Side-chain substitutions in a minibinder against a Malassezia Cx9C protein

The target was mitochondrial Cx9C motif-containing protein 4 from Malassezia: MAVDPANPCQPHACDIQACIQRNQFQQERCEHLVKKLYACCAAFYEKHGRDTECVSCPKPEAVDRKRAAWGDSH

The starting design was an 80-residue minibinder: SITFLKEIPMPGPGDRMRIFQLGDRPVLVFLMSDPGDEEAFVLIDLVLPSGELEMKAAGWLDKKDVTNDRLVDLIRKYVQ

The predicted pose of the binder on its target:
């Protein structure tokens, strides 16, 4: 299990897997949880620095691009 | 031994599921990404005798590294 209890964003990864299993592998029905993971990862990098590795998170540049694409103005 | 069986396209444009065989047990690898992304979110689940899935690994990989050889290595590390 690539789970790190010190990683605050790991529960979001677990939620995504549970959602996929619950929805008969219909991954697209779980996209809202992927967005929550990205939001958690943005906060993680802001708090700990962009050079910090986080196995549950995409690279900081990818997080920036996705949140900008989603219009994170709300 | 670990053998790649097949890849199944999923409804999302960048979403795939690859099926591997670990001995007598299936292993499902879910790949989630959007077109144009450099990384994919990877979930590795063991299929239990009941048919339920047990998550063994989760994380992000560069798309160029999402190869069957790399996935076999991950299955060997986290499922066995």
């Amino acid at each position: 299990m690539a789970v790190d209890p010190a990683n605050p964003c790991q529960p979001h990864a677990c939620d995504i897997q549970a959602c996929i299993q619950r929805n008969q592998f219909q991954q697209e029905r779980c996209e809202h949880l992927v967005k929550k993971l990205y939001a958690c990862c943005a906060a993680f990098y802001e708090k700990h620095g962009r050079d910090t590795e986080c196995v549950s998170c995409p690279k900081p540049e990818a997080v920036d691009r996705k949140r900008a694409a989603w219009g994170d103005s709300h | 031994s670990i053998t790649f069986l097949k890849e199944i396209p999923m409804p999302g444009p960048g979403d795939r599921m690859r099926i591997f065989q670990l001995g007598d047990r299936p292993v499902l690898v879910f790949l989630m990404s959007d077109p144009g992304d450099e990384e994919a979110f990877v979930l590795i689940d063991l299929v239990l005798p009941s048919g339920e899935l047990e998550m063994k690994a989760a994380g992000w990989l560069d798309k160029k590294d999402v190869t069957n050889d790399r996935l076999v290595d991950l299955i060997r590390k986290y499922v066995q």

The site on the target included a helical stretch bearing A13, I16, Q17, I20 and Q21, with F25 and Q27 just beyond it. It continued across helical L37 and Y38 to the loop from V55 to K59, and on to K66. The binder faced it mainly with strands 3, 4 and 5 and nearby loops. All structures and binding changes were computed, and none was confirmed by measurement.

Each mutant was made from, and compared with, the best design so far, called the template.

The likely effect of M10W was weaker binding. In a binder loop, M10 had rested against target F25 and Q27. Tryptophan found no stable partner, and binder P11, D15 and M17 also lost packing, which suggests that the bulky ring unsettled this edge of the interface. It was not kept.

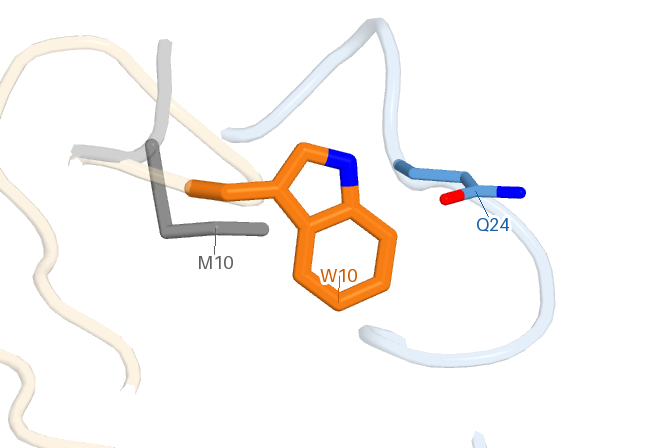
M10W near target Q24, with the old binder laid onto the new pose, the old side chain gray, the new one orange and the target blue. Here and below, any dashes link polar atoms that lie close in one sampled model; the description keeps to bonds found in a majority of the models.

With F30I and M55F together, the modelled complex stayed about as stable as before. On strand 3, F30 had touched target I20, F25 and Q27, whereas the smaller isoleucine reached only F25. Binder M32 picked up target I20, perhaps compensating. On strand 5, F55 met target C14 and Q17 as methionine had. The template was unchanged.

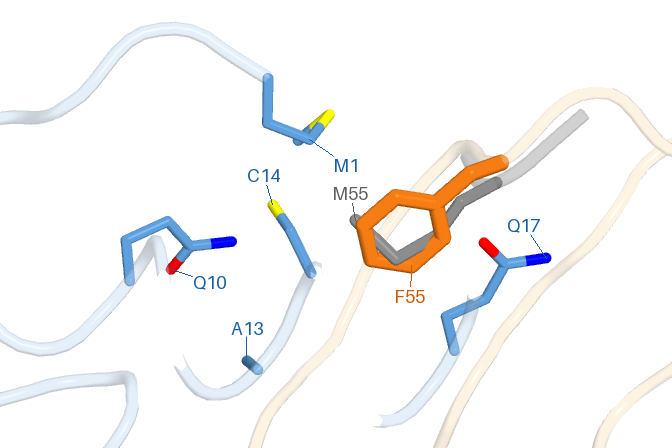
M55F with target M1, Q10, A13, C14 and Q17.

With D45L applied, binding was predicted to be maintained. The strand 4 aspartate had hydrogen-bonded to target Q17. A leucine side chain cannot do that, and it leaned on target F25 instead. A polar contact seems to have been traded evenly for a nonpolar one, and D45 stayed.

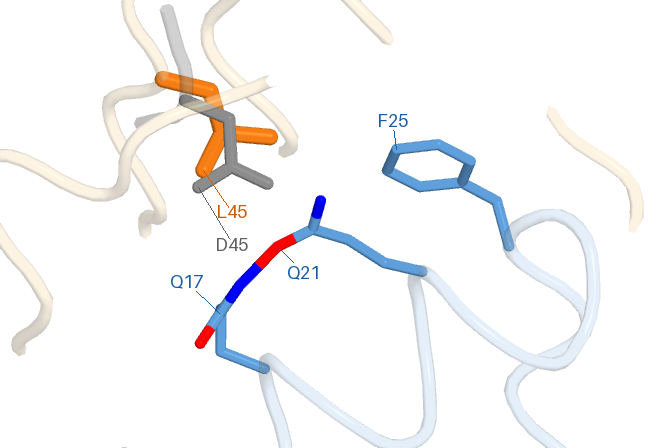
D45L with target Q17, Q21 and F25.

Once L43Y and M55I were in the sequence, computed affinity was essentially unchanged. On strand 4, Y43 kept leucine's contact with target Q17, while also touching target A13 and hydrogen-bonding to its backbone. I55 retained target C14 and Q17 and reached V3. Packing lost by binder M10, P11 and D15 may have offset these gains. Neither substitution was adopted.

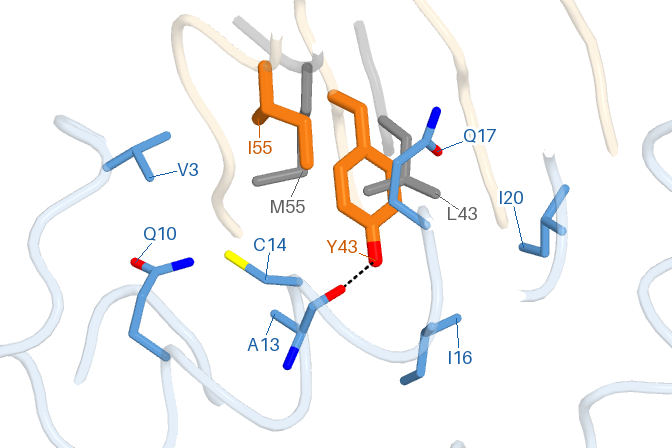
L43Y and M55I with target V3, Q10, A13, C14, I16, Q17 and I20.

The predicted effect of F41I was far weaker binding. From strand 4, F41 had filled a hydrophobic patch formed by target A13, I16 and L37. The mutant could not be placed reliably on the target and was dropped. Possibly isoleucine, which is shorter and branches near the backbone, could not reach into this patch.

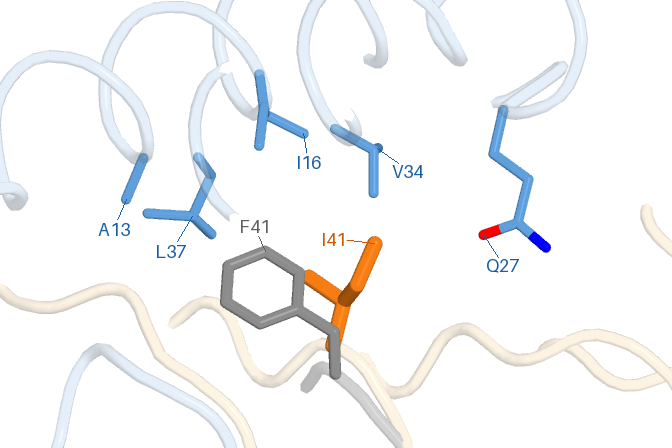
F41I with target A13, I16, Q27, V34 and L37.

Owing to E38W, the complex was expected to weaken greatly. E38, in a binder loop, had only grazed target R65, and the mutant gave no trustworthy bound structure. The contacts did not explain so large a loss, and glutamate was retained.

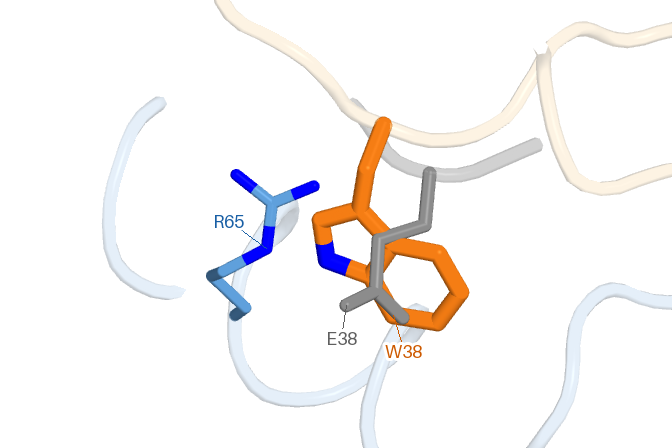
E38W with target R65.

With L31H and W60L applied, predicted binding was sharply reduced. On strand 3, L31 had scarcely met target Q27. On strand 5, W60 had lain against target L37, Y38, S56, C57 and P58 and hydrogen-bonded to the S56 backbone. No dependable arrangement emerged for the mutant, which was discarded. Losing the aromatic ring was a plausible cause, but a polar histidine could also have disturbed the binder's fold.

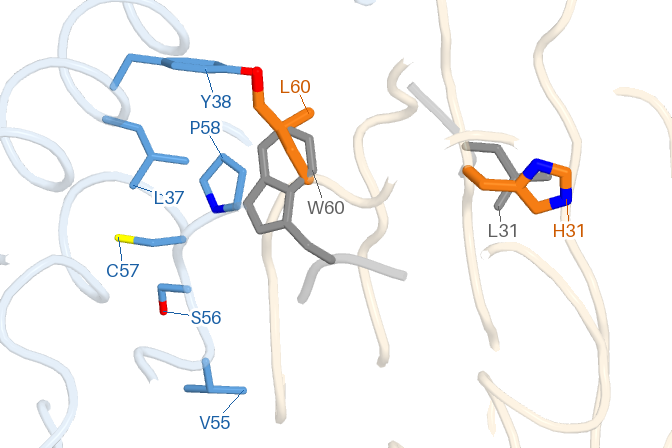
W60L and L31H with target L37, Y38 and V55 to P58.

Once W60F was in the sequence, predicted affinity was much higher. Phenylalanine kept target L37, S56, C57 and P58, while giving up Y38 and the hydrogen bond to S56. Elsewhere, binder D15 gained a hydrogen bond to target Q27 and binder M32 reached target I20, although some other packing was lost. The binder may have settled differently, since the contacts at position 60 alone did not explain the gain. This mutant became the template.

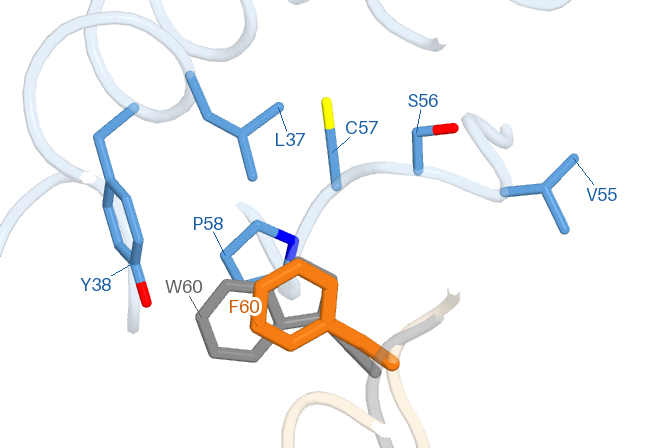
W60F with target L37, Y38 and V55 to P58.

The expected effect of F41M with G59L was stronger binding. Long, flexible methionine preserved the contacts with target A13 and I16 that F41 made in this template. On strand 5, glycine had hardly reached target V55, whereas leucine supplied a nonpolar side chain to cover it. Neighbouring binder A58 also met target A13. The added packing may have helped, but neither substitution was tested alone. Both were carried forward.

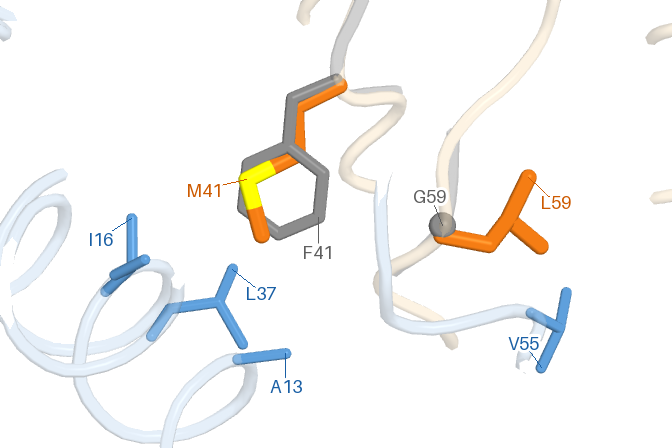
F41M and G59L with target A13, I16, L37 and V55.

Owing to D37Q, the modelled complex weakened. The loop aspartate had formed a salt bridge with target K66, which neutral glutamine only brushed. The negative charge therefore appeared useful beside this lysine, and D37 stayed.

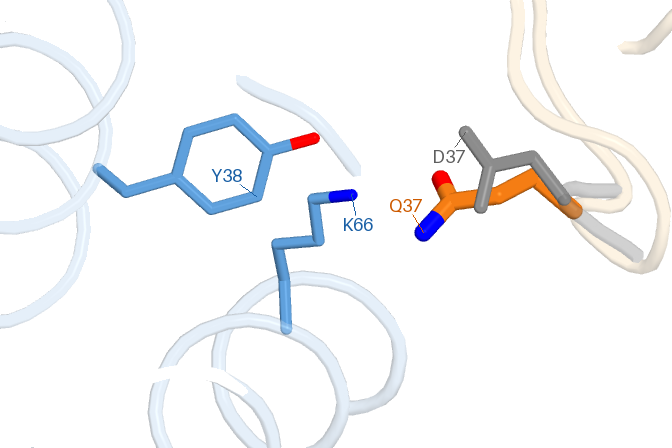
D37Q with target Y38 and K66.

With D45N applied, binding was predicted to fall steeply. In this template D45 hydrogen-bonded to both Q17 and Q21 of the target, but asparagine held only Q17. Binder S33 also lost its backbone hydrogen bond to target Q27, and binder M41 lost target A13. Replacing an acceptor oxygen with a donor group may have upset the polar network, though the size of the loss was hard to explain given the earlier tolerance of leucine. The mutant was set aside.

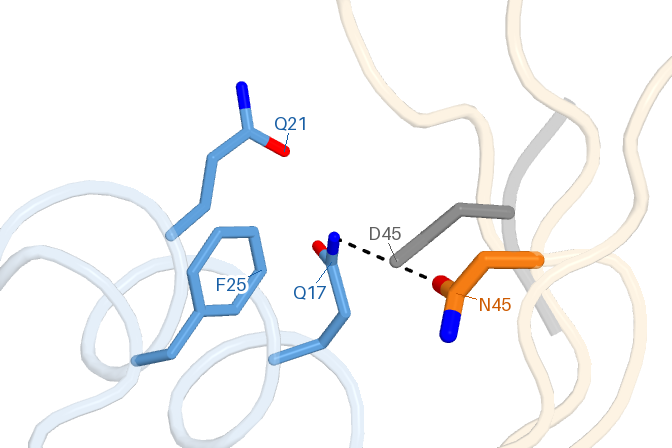
D45N with target Q17, Q21 and F25.

Once A57Y was in place, expected affinity was about the same. This strand 5 position hydrogen-bonded to target Q17 through its backbone, and still did so as tyrosine. The ring added no lasting contact, and alanine remained.

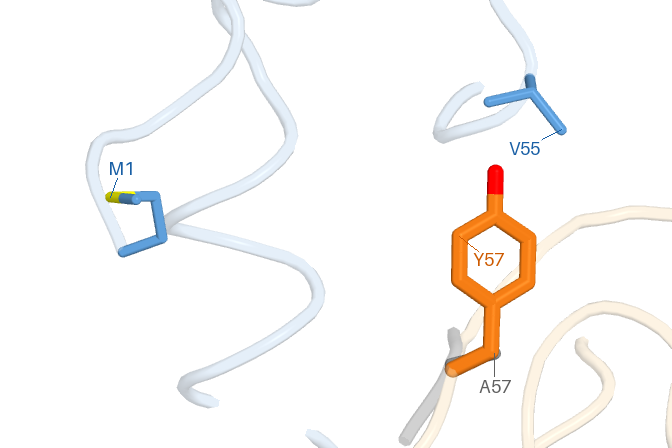
A57Y with target M1 and V55.

The computed effect of D45W was stronger binding. Where aspartate had offered hydrogen bonds to target Q17 and Q21, tryptophan spread across Q17, I20, Q21 and F25 and still bonded to Q21. Indole combines a broad nonpolar face with an NH donor, a pairing that neither leucine nor asparagine provides. That probably outweighed the packing lost by binder L53 and M55. W45 joined the template.

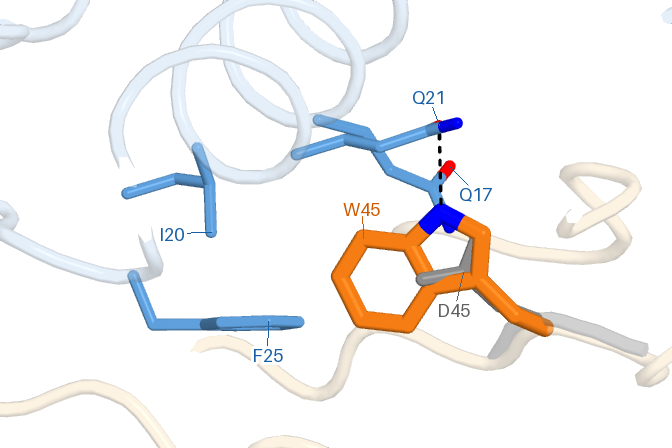
D45W with target Q17, I20, Q21 and F25.

After the reversal F60W, the complex was predicted to hold much as before. Tryptophan kept phenylalanine's contacts and recovered target Y38 and the hydrogen bond to the target S56 backbone, without evident benefit. Phenylalanine's large earlier advantage thus seemed to depend on the surrounding sequence, which had since changed at binder positions 41, 45 and 59. F60 was retained.

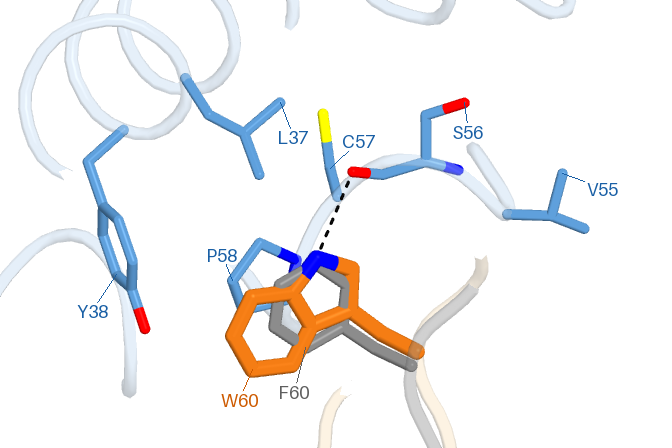
F60W with target L37, Y38 and V55 to P58.

With I44Q and F60Y applied, modelled binding was maintained. Position 44, on strand 4, bonded to target Q17 through its backbone with either side chain. Y60 reproduced phenylalanine's packing on target L37 and S56 to P58 and its backbone pairing with target V55, consistent with the ring being what mattered. The template stood.

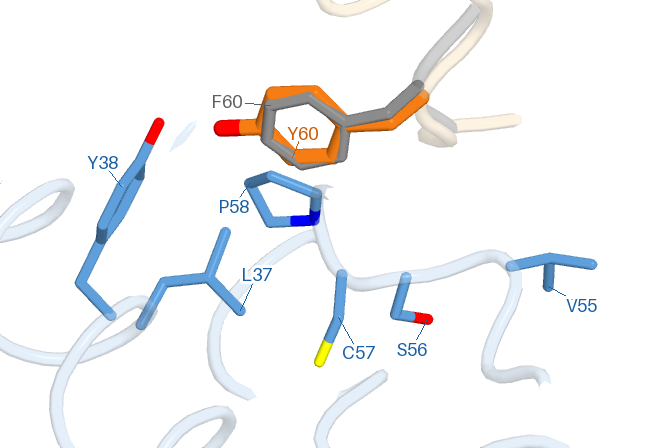
F60Y with target L37, Y38 and V55 to P58.

Once E39R was in the sequence, computed affinity was lower. On strand 4, E39 had lain against target P58 and K59 and bonded to the K59 backbone. Arginine gained a salt bridge to target E53 and hydrogen bonds to the backbone of target C54 and C57, but brought positive charge close to K59. Binder D62 lost its salt bridge to that lysine, and binder D37 switched from target K66 to R65. Disturbing these charge pairs probably cost more than the new bonds returned, and E39 stayed.

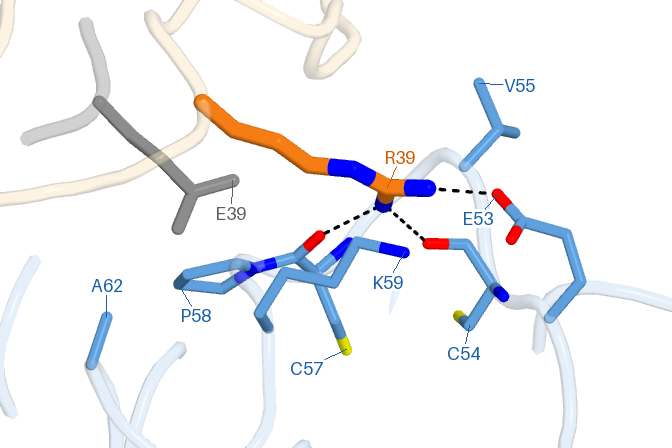
E39R with target E53, C54, V55, C57, P58, K59 and A62.

E38L was expected to make binding neither stronger nor weaker. The glancing contact with target R65 disappeared, and leucine made no steady replacement. This suggested that the earlier E38W result owed more to tryptophan than to the missing charge, although the templates differed. Leucine was not adopted.

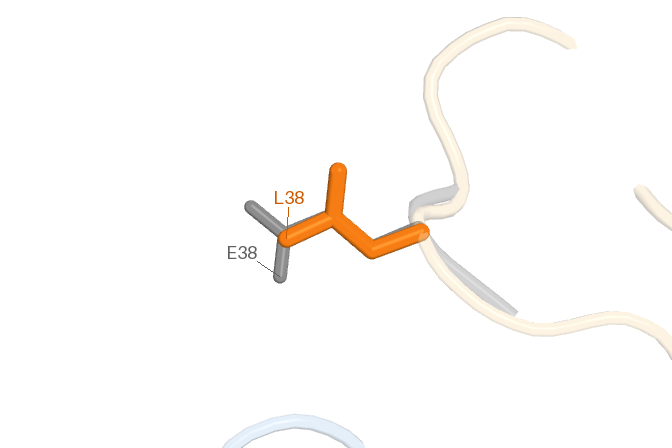
E38L, with no target residue near enough to be drawn.

With I44V and M55K, the computed complex remained about as stable. V44 preserved the backbone hydrogen bond to target Q17. M55 had touched target Q17 and A18, while lysine kept only Q17, presumably using the hydrocarbon part of its side chain. Neither was carried forward.

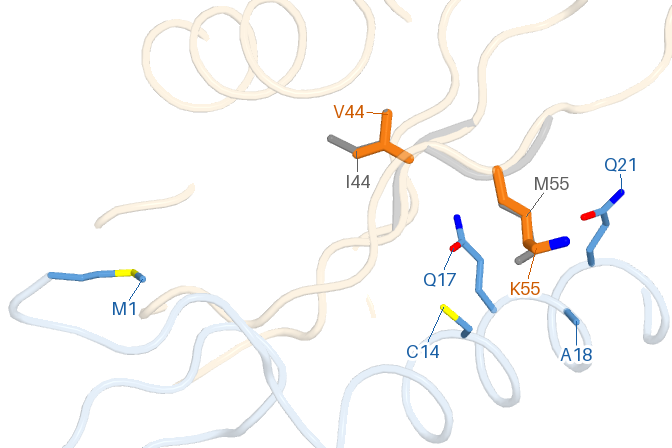
M55K and I44V with target M1, C14, Q17, A18 and Q21.

With I44A and L53Y applied, predicted binding held level. Even alanine sustained the backbone bond to target Q17, and on strand 5 tyrosine rested on target Q21 as leucine had. Its extra bulk found no new partner, and the template was kept.

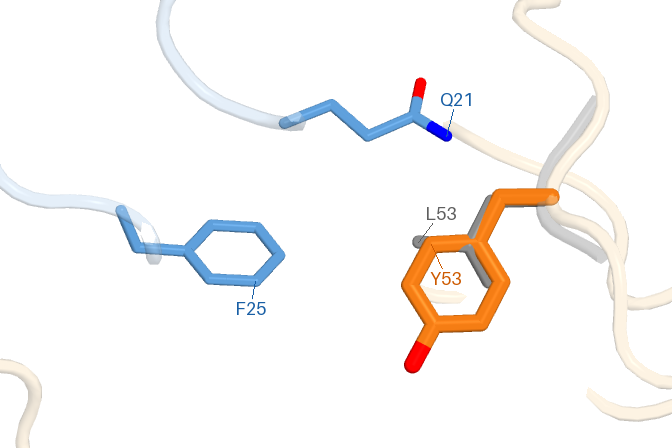
L53Y with target Q21 and F25.

The best design overall carried F41M, D45W, G59L and W60F. Its interface was modelled with confidence, and it was predicted to bind far better than the starting design.

Its sequence was: SITFLKEIPMPGPGDRMRIFQLGDRPVLVFLMSDPGDEEAMVLIWLVLPSGELEMKAALFLDKKDVTNDRLVDLIRKYVQ

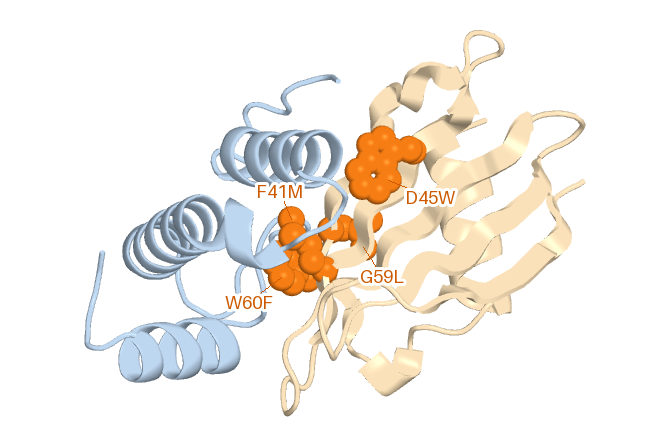
The final complex, with the target pale blue, the binder pale orange and the side chains that differ from the start as orange spheres.

For this target, the predictions favored a largely hydrophobic sheet face bordered by acidic residues. Binder position 60 called for an aromatic ring against target L37 and S56 to P58, with phenylalanine preferred early and tryptophan or tyrosine comparable later. Position 41 suited phenylalanine or methionine reaching target A13 and I16, the methionine being favored together with L59 on target V55. Position 45 did best with tryptophan, which spanned target Q17 to F25 while hydrogen-bonding to Q21. Binder M10, M17, F30 and M32 completed the packing around target I20, F25 and Q27. At the border, binder D34 and D37 paired with target K66, and binder E39 and D62 engaged target K59.

Binder positions 44 and 57 bonded through the backbone and tolerated the side chains tried, as did the packing positions 53 and 55. The predictions disfavored tryptophan at loop positions 10 and 38, isoleucine at 41, asparagine at 45, and L31H combined with W60L. They also argued against neutralizing binder D37 or reversing the charge of binder E39, both of which lay beside target lysines.